Mutating a nanobody against an ester cyclase

The target is an ester cyclase from Pseudomonadota, possibly a single domain of it.

Target sequence: MFKKPLLVFIIGLALSAGCSQDLAEVNKQTVRQMIAAINERDFEALDRLVAADVHRYSAATPGVTVENLEQFKAYLRQDLAAVPDASQEIKHLLGEDDLVAVHARYRGTQKGHFGPFPPTDKPLDIPFIAVLRLEQGKIAEMWVEWDNLNALTQLGHSPR

Starting nanobody, numbered sequentially along the chain: QVQLQESGGGLVQAGGSLRLSCAASGRTFSIYNMGWFRQAPGKEREFVATVSGSGGRTVYADFVKGRFTLSRDNAKNMVYLQMNSLKPEDTAVYYCGADVAIGDSTLYVFADYWGQGTQVTVSS

Backbone model:
């Protein structure tokens, strides 16, 4: 007889501590790293953060198709061509299981076409909400929404 | 990836015409939106005319006003810009561009691939 019940409990506690890394906290960090990479224009870093078959959905960008990482990078580059000084600031970040929710602030100056709307040189400052689903440590799906009426109004464009 | 080579620029008097050509290398030409942008000295590059990968949607900048015609030949991997009624304000370096097509709403701004440019100079 030895202290095996206590040793097993200590081993089990150590395994629980070593295996109980909060998945939601790891996933939140991955989303922070993706937003930081976008802010730094480090699109190669996205290869390790975003799934090759990532899907992006947004009613705010009707007619835009993003069904893989190459298309996601194309979307990001086109956004930066329109708003070269774009930056995103996380205000709130929540995680549960495989989902991360982010409330962020997008700021920049319209130097190129914003959709069909010509450049204005006016500032853009809009909040957006996204929900991201991670799979095997990479962002696999994202739903991103913001108010285009607000965005167009700030830029002096009329949706009519 | 795609490589782009422009040709057809030059010096022309106001009211004249030029035809720009852009040759693209690659068998995946149809997956790119293609078009022309221009940059005058001291100015930012601006959208001139673009066409979707399928060729089904073409858009022009407002200043074109029917003077320029964009066409695309996917069998030959070519894009053409016919420029008529040229004005001194059209003087610029003209760049052929290609972007991965993610929809027709992305025809107005390109970021992916550029040629080296061809100079168009319109004298008054």
């Amino acid at each position: 007889m030895f202290k095996k019940p206590l040793l097993v409990f200590i081993i089990g506690l150590a395994l629980s501590a070593g295996c109980s890394q909060d998945l939601a906290e790891v996933n939140k960090q991955t989303v922070r790293q993706m937003i930081a990479a976008i802010n730094e224009r480090d699109f190669e870093a996205l290869d390790r953060l975003v799934a090759a078959d990532v899907h992006r959905y947004s009613a705010a960008t009707p007619g835009v198709t993003v069904e893989n990482l190459e298309q996601f990078k194309a979307y990001l580059r086109q956004d930066l061509a329109a708003v070269p000084d774009a930056s995103q600031e996380i205000k709130h970040l929540l995680g549960e299981d495989d989902l991360v929710a982010v409330h962020a602030r997008y700021r920049g100056t319209q130097k190129g076409h914003f959709g069909p709307f010509p450049p204005t040189d006016k500032p853009l400052d809009i909040p957006f909400i996204a929900v991201l689903r991670l799979e095997q440590g990479k962002i696999a799906e994202m739903w991103v929404e913001w108010d285009n009426l607000n965005a167009l109004t700030q830029l002096g464009h009329s949706p009519r | 990836q795609v490589q782009l080579q422009e040709s057809g620029g030059g010096l022309v008097q106001a009211g004249g015409s030029l035809r720009l050509s852009c040759a693209a290398s690659g068998r995946t030409f149809s997956i790119y939106n293609m078009g022309w942008f221009r940059q005058a000295p001291g100015k930012e590059r601006e959208f001139v005319a673009t066409v979707s990968g399928s060729g089904g949607r073409t858009v022009y900048a407002d200043f074109v006003k029917g003077r320029f015609t964009l066409s695309r030949d996917n069998a030959k991997n070519m894009v053409y810009l016919q420029m008529n009624s040229l004005k001194p304000e059209d003087t610029a370096v003209y760049y052929c561009g290609a972007d991965v097509a993610i929809g027709d709403s992305t025809l107005y701004v390109f970021a992916d691939y550029w040629g080296q440019g061809t100079q168009v100079t319109v004298s008054s």

Nothing here is measured; all structures and binding effects are computational predictions.

Round 1 makes the CDR3 mutation G103E, and I'd call it a loser for predicted binding, by a wide margin. The binder's G103 only grazes target G63, and the glutamate variant cannot be placed reliably on the target. Glycine allows backbone shapes that other residues resist, so the loop may need that freedom here.

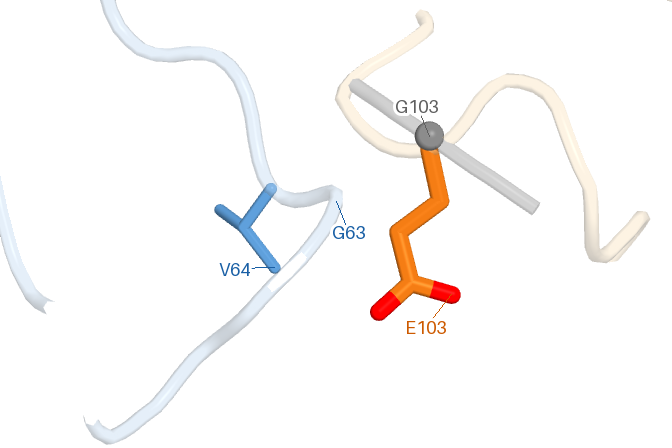
G103E near target G63 and V64, with the old side chain in gray, the new one in orange and target residues in blue. In every panel, a dashed line is a polar contact in that particular model; the text follows the consensus of the predictions, so the two can differ.

Round 2 tries T106D, also in CDR3, and the predicted outcome is a loss of binding. The binder's T106 rests against Q78 in a target helix, while the aspartate variant has no dependable pose. Aspartate trades a methyl and a hydroxyl for a charge, which may be costly to shield from water.

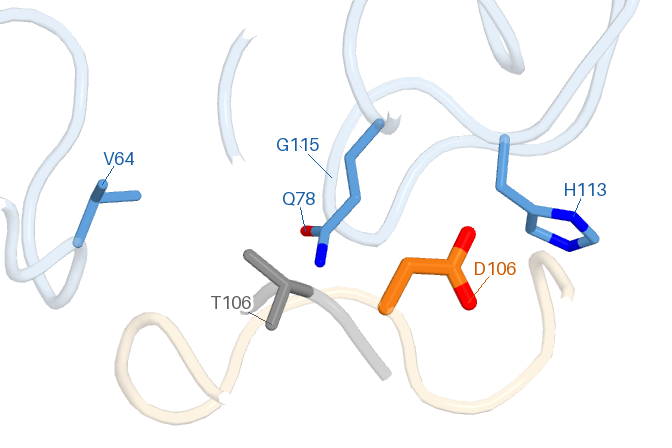
T106D with target V64, Q78, H113 and G115.

Round 3 pairs I102V with Y108W, and with both in place, predicted binding falls sharply. In the baseline, binder I102 forms a backbone-to-backbone hydrogen bond with target T65 and nestles against helix residues Q71, A74, Y75 and Q78. Binder Y108 lies on the target loop at H113, G115 and P116. The variant's placement is uncertain, and neither the shorter valine nor the bulkier tryptophan can be blamed alone.

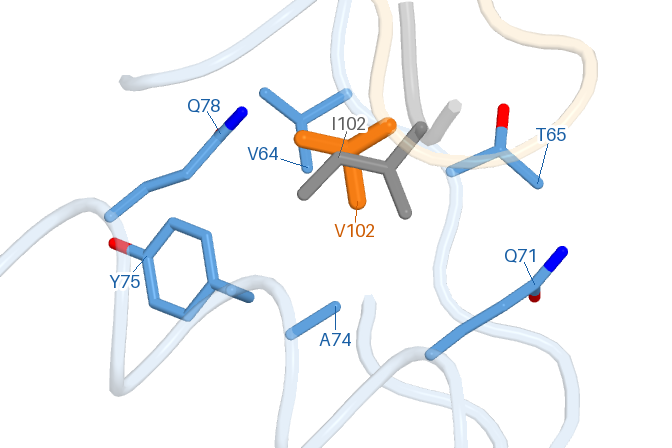
I102V with target V64, T65, Q71, A74, Y75 and Q78.

Round 4 tests Y108L, which probably leaves the binder holding the target far less tightly. Tyrosine offers a flat ring to target H113, G115 and P116, and with leucine no trustworthy pose emerges. Aromatic rings pack well against proline and exposed backbone, so hydrophobicity alone seems insufficient.

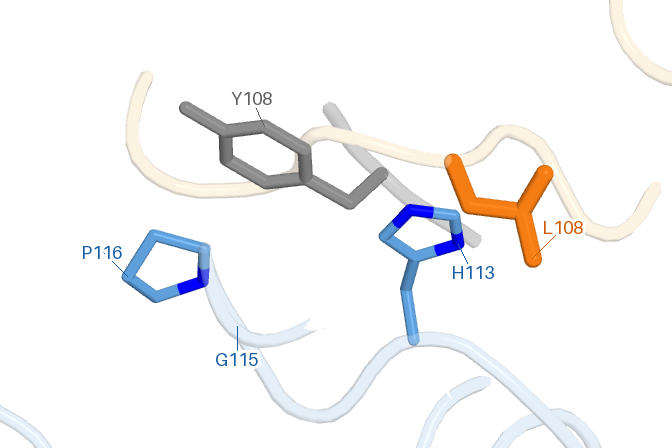
Y108L with target H113, G115 and P116.

Round 5 assesses F110N, and the variant is predicted to bind much more weakly than the baseline. The binder's F110 only brushes target A81, and the asparagine variant yields no reliable complex. So faint a contact does not explain the loss; perhaps the ring supports the fold of CDR3 itself.

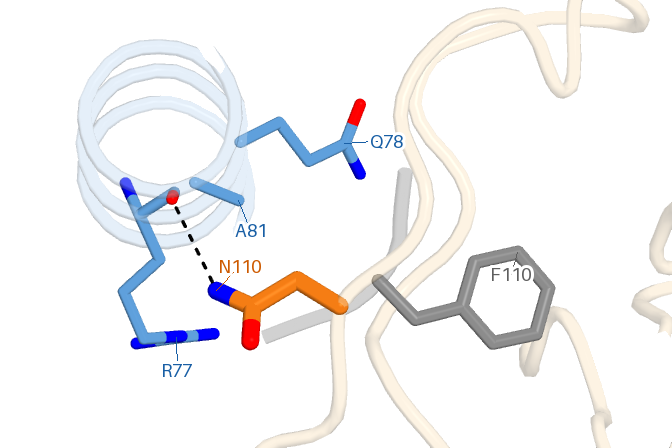
F110N with target R77, Q78 and A81.

In round 6, A111Y within CDR3 strongly disfavors predicted binding. The binder's alanine sits against target R77, which also forms a salt bridge with binder D112. The tyrosine variant has no well-defined pose, possibly because a large ring crowds a space suited to a methyl group.

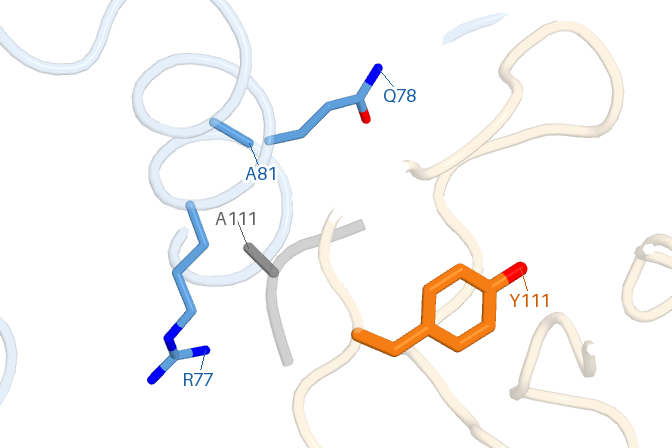
A111Y with target R77, Q78 and A81.

Round 7 combines D104F and Y108G, and I'd call the pair a heavy loser for predicted binding. Binder D104 hardly meets target G63, whereas Y108 covers H113, G115 and P116. The variant cannot be positioned with confidence. Removing the tyrosine ring is a plausible cause, but the effect of D104F is not isolated.

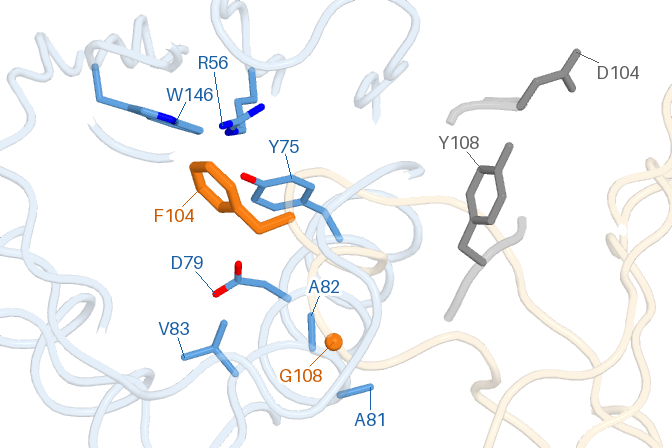
D104F and Y108G, with the variant laid onto the earlier design's pose, shown with target residues including Y75, D79, A81, A82 and W146.

Round 8 introduces Y108H, and the computed outcome is a loss of binding, though a milder one than with leucine. Histidine keeps a flat ring, but a smaller one may cover target H113, G115 and P116 less well. That remains a guess, since the variant's pose is uncertain.

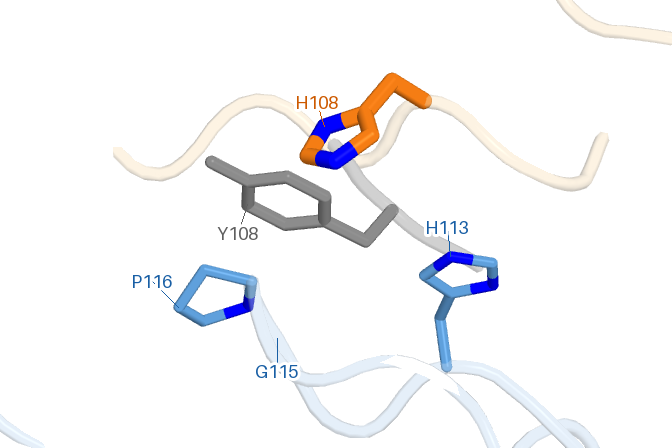
Y108H with target H113, G115 and P116.

Round 9 tries G103L, and with it in place, predicted binding falls steeply. Where glycine skims target G63, leucine gives no credible arrangement. A charged and a hydrophobic side chain have now fared alike, suggesting that this position lacks room or needs glycine's backbone.

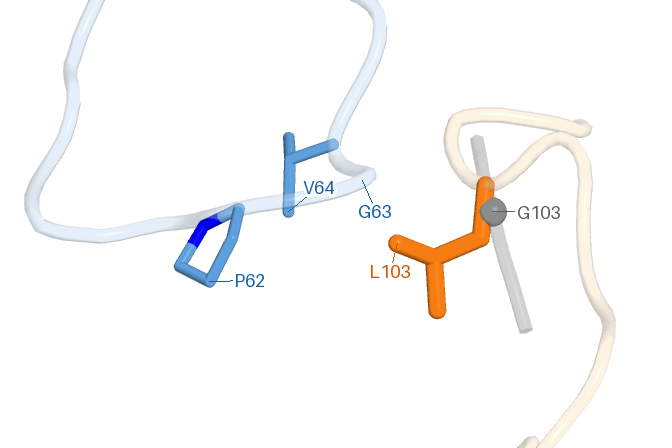
G103L with target P62, G63 and V64.

Round 10 makes V100I in CDR3, which probably leaves the binder gripping the target more tightly. Valine and isoleucine both lean on E70 and A74 of the target helix. With the partners unchanged, the extra carbon may simply fill the space better. V100I is carried into the baseline.

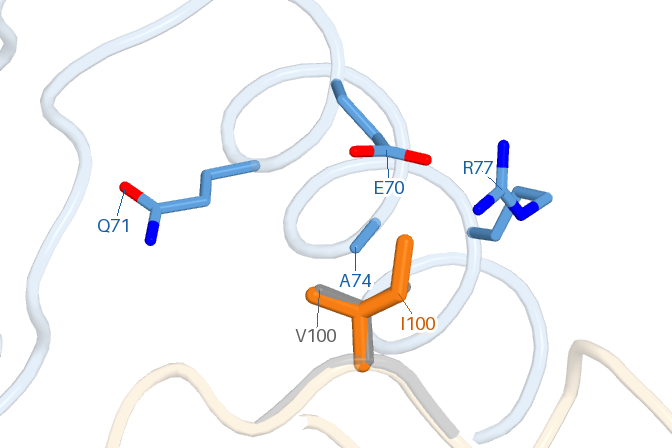
V100I with target E70, Q71, A74 and R77.

Round 11 assesses V109N, and the variant is predicted to bind more strongly than the baseline. The binder's valine touches target A81. Asparagine instead lies against A82 and H113 and hydrogen bonds to the H113 backbone. An amide suits exposed loop backbone because it can make a bond that valine's side chain cannot, which likely explains the gain. V109N joins V100I in the baseline.

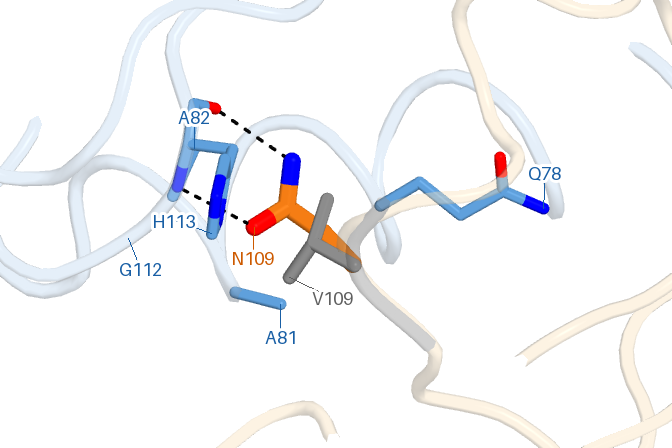
V109N with target Q78, A81, A82, G112 and H113.

In round 12, Y108R disfavors predicted binding. Arginine keeps tyrosine's contacts with target H113 and P116 but loses G115. Its flat guanidinium group may stand in for a ring, though only in part.

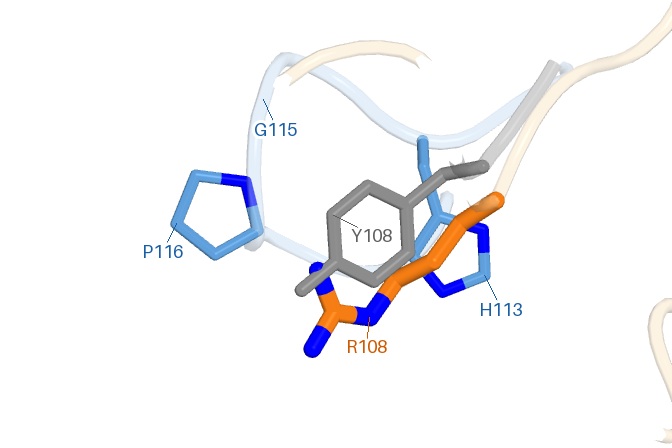
Y108R with target H113, G115 and P116.

Round 13 tries T106L, and I'd call it a loser for predicted binding. In this baseline, binder T106 both touches target Q78 and hydrogen bonds to it, while leucine makes no lasting contact with the target. Binder N109 picks up target A81 and G112, apparently without making up the difference. Taken with T106D, this suggests a preference for a small, uncharged polar residue.

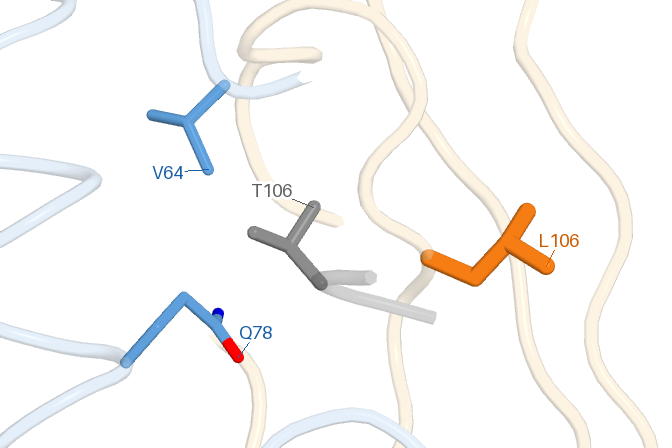
T106L with target V64 and Q78.

Round 14 applies Y108L to the current baseline, and the predicted outcome is a large loss of binding. Leucine still reaches target H113 but gives up G115 and P116. This supports the idea that the ring matters because it spans the loop.

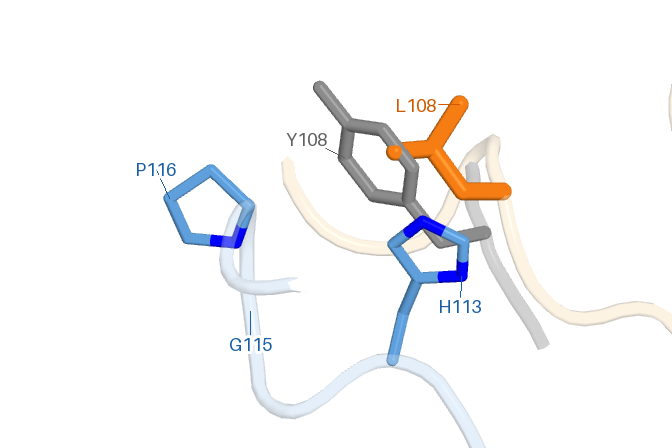
Y108L with target H113, G115 and P116.

Round 15 tests Y108V, and with it in place, predicted binding drops a long way. Valine, like leucine, retains only target H113. Both fare worse than arginine, which keeps P116, so reaching the proline appears important.

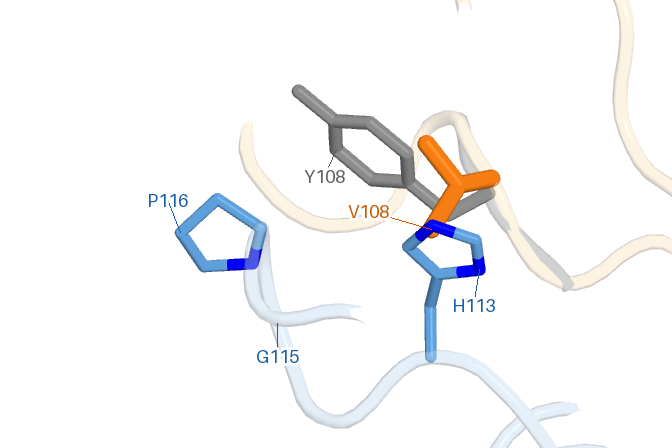
Y108V with target H113, G115 and P116.

Round 16 makes S105R in CDR3, which probably leaves the binder attached less tightly. The serine has only glancing contact with target P62, V64 and G115. Arginine hydrogen bonds to the P62 backbone and settles against G63 and V64. These added contacts do not explain the loss, although immobilizing a long, charged side chain may cost more than it returns.

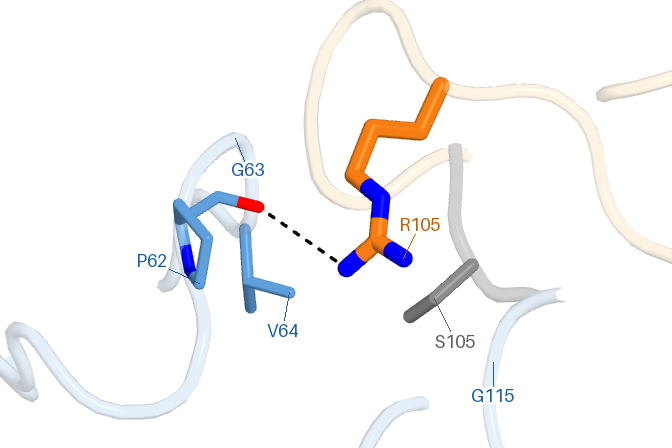
S105R, with the old binder laid onto the new pose, shown with target P62, G63, V64 and G115.

Round 17 assesses I100L together with I102L, and the variant is predicted to bind more strongly than the baseline. Binder I100, by now touching only target E70, gives way to a leucine that meets E70, Q71 and A74 and hydrogen bonds through its backbone to Q78. Binder L102 keeps the backbone bond to target T65 and the contacts with Q71 and Y75, and adds A74. Binder S105 also gains a hydrogen bond to the backbone of target P62. Leucine branches farther from the backbone than isoleucine and may fit this helix face better, but neither mutation can be credited alone. Both are kept.

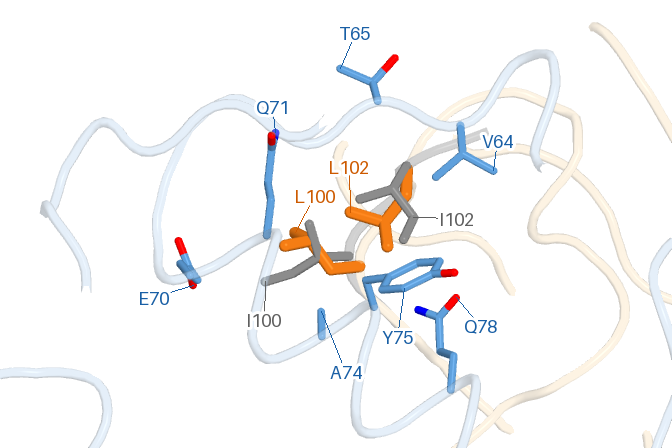
I100L and I102L with target V64, T65, E70, Q71, A74, Y75 and Q78.

The best design overall carries V100L, I102L and V109N relative to the start. Its predicted binding is far better than the starting nanobody's, and its modelled interface is moderately confident.

Final sequence: QVQLQESGGGLVQAGGSLRLSCAASGRTFSIYNMGWFRQAPGKEREFVATVSGSGGRTVYADFVKGRFTLSRDNAKNMVYLQMNSLKPEDTAVYYCGADLALGDSTLYNFADYWGQGTQVTVSS

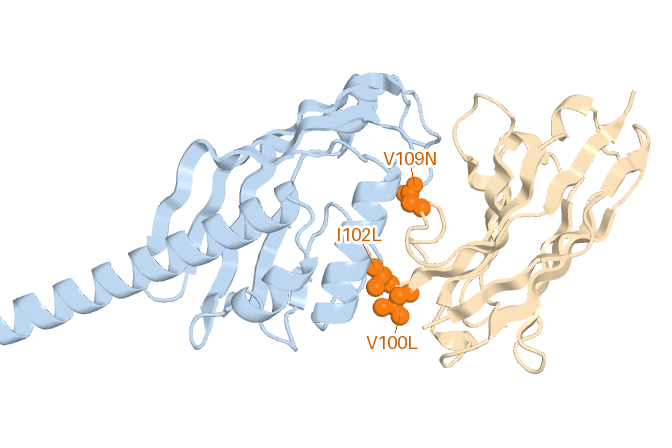
The whole final complex, with the target in pale blue, the binder in pale orange and side chains that differ from the start as orange spheres.

The predictions favor a binder whose CDR3 covers the target helix from E70 to A82 and reaches the loops on either side. Against the helix, they favor medium-sized aliphatic side chains at binder positions 100 and 102, with the leucine pair doing best and the backbone of 102 bonded to target T65. On the target loop from H113 to P116, they favor tyrosine at binder position 108 and an asparagine at 109 that bonds to the H113 backbone.

Other binder residues support this core in the model, though they were never varied: R27 in CDR1 and D112 form salt bridges with target E70 and R77 respectively, D99 hydrogen bonds to target Q78, and framework F47 rests on target H113. Small polar residues are favored at binder 105 and 106, where serine bonds to the target's P62 backbone and threonine ends up against target V64.

In the binder, the predictions argue against replacing Y108, especially with an aliphatic residue, and against bulk at 105 or 111 and aspartate or leucine at 106. They also favor keeping G103 and F110, which scarcely touch the target yet seem to matter a great deal.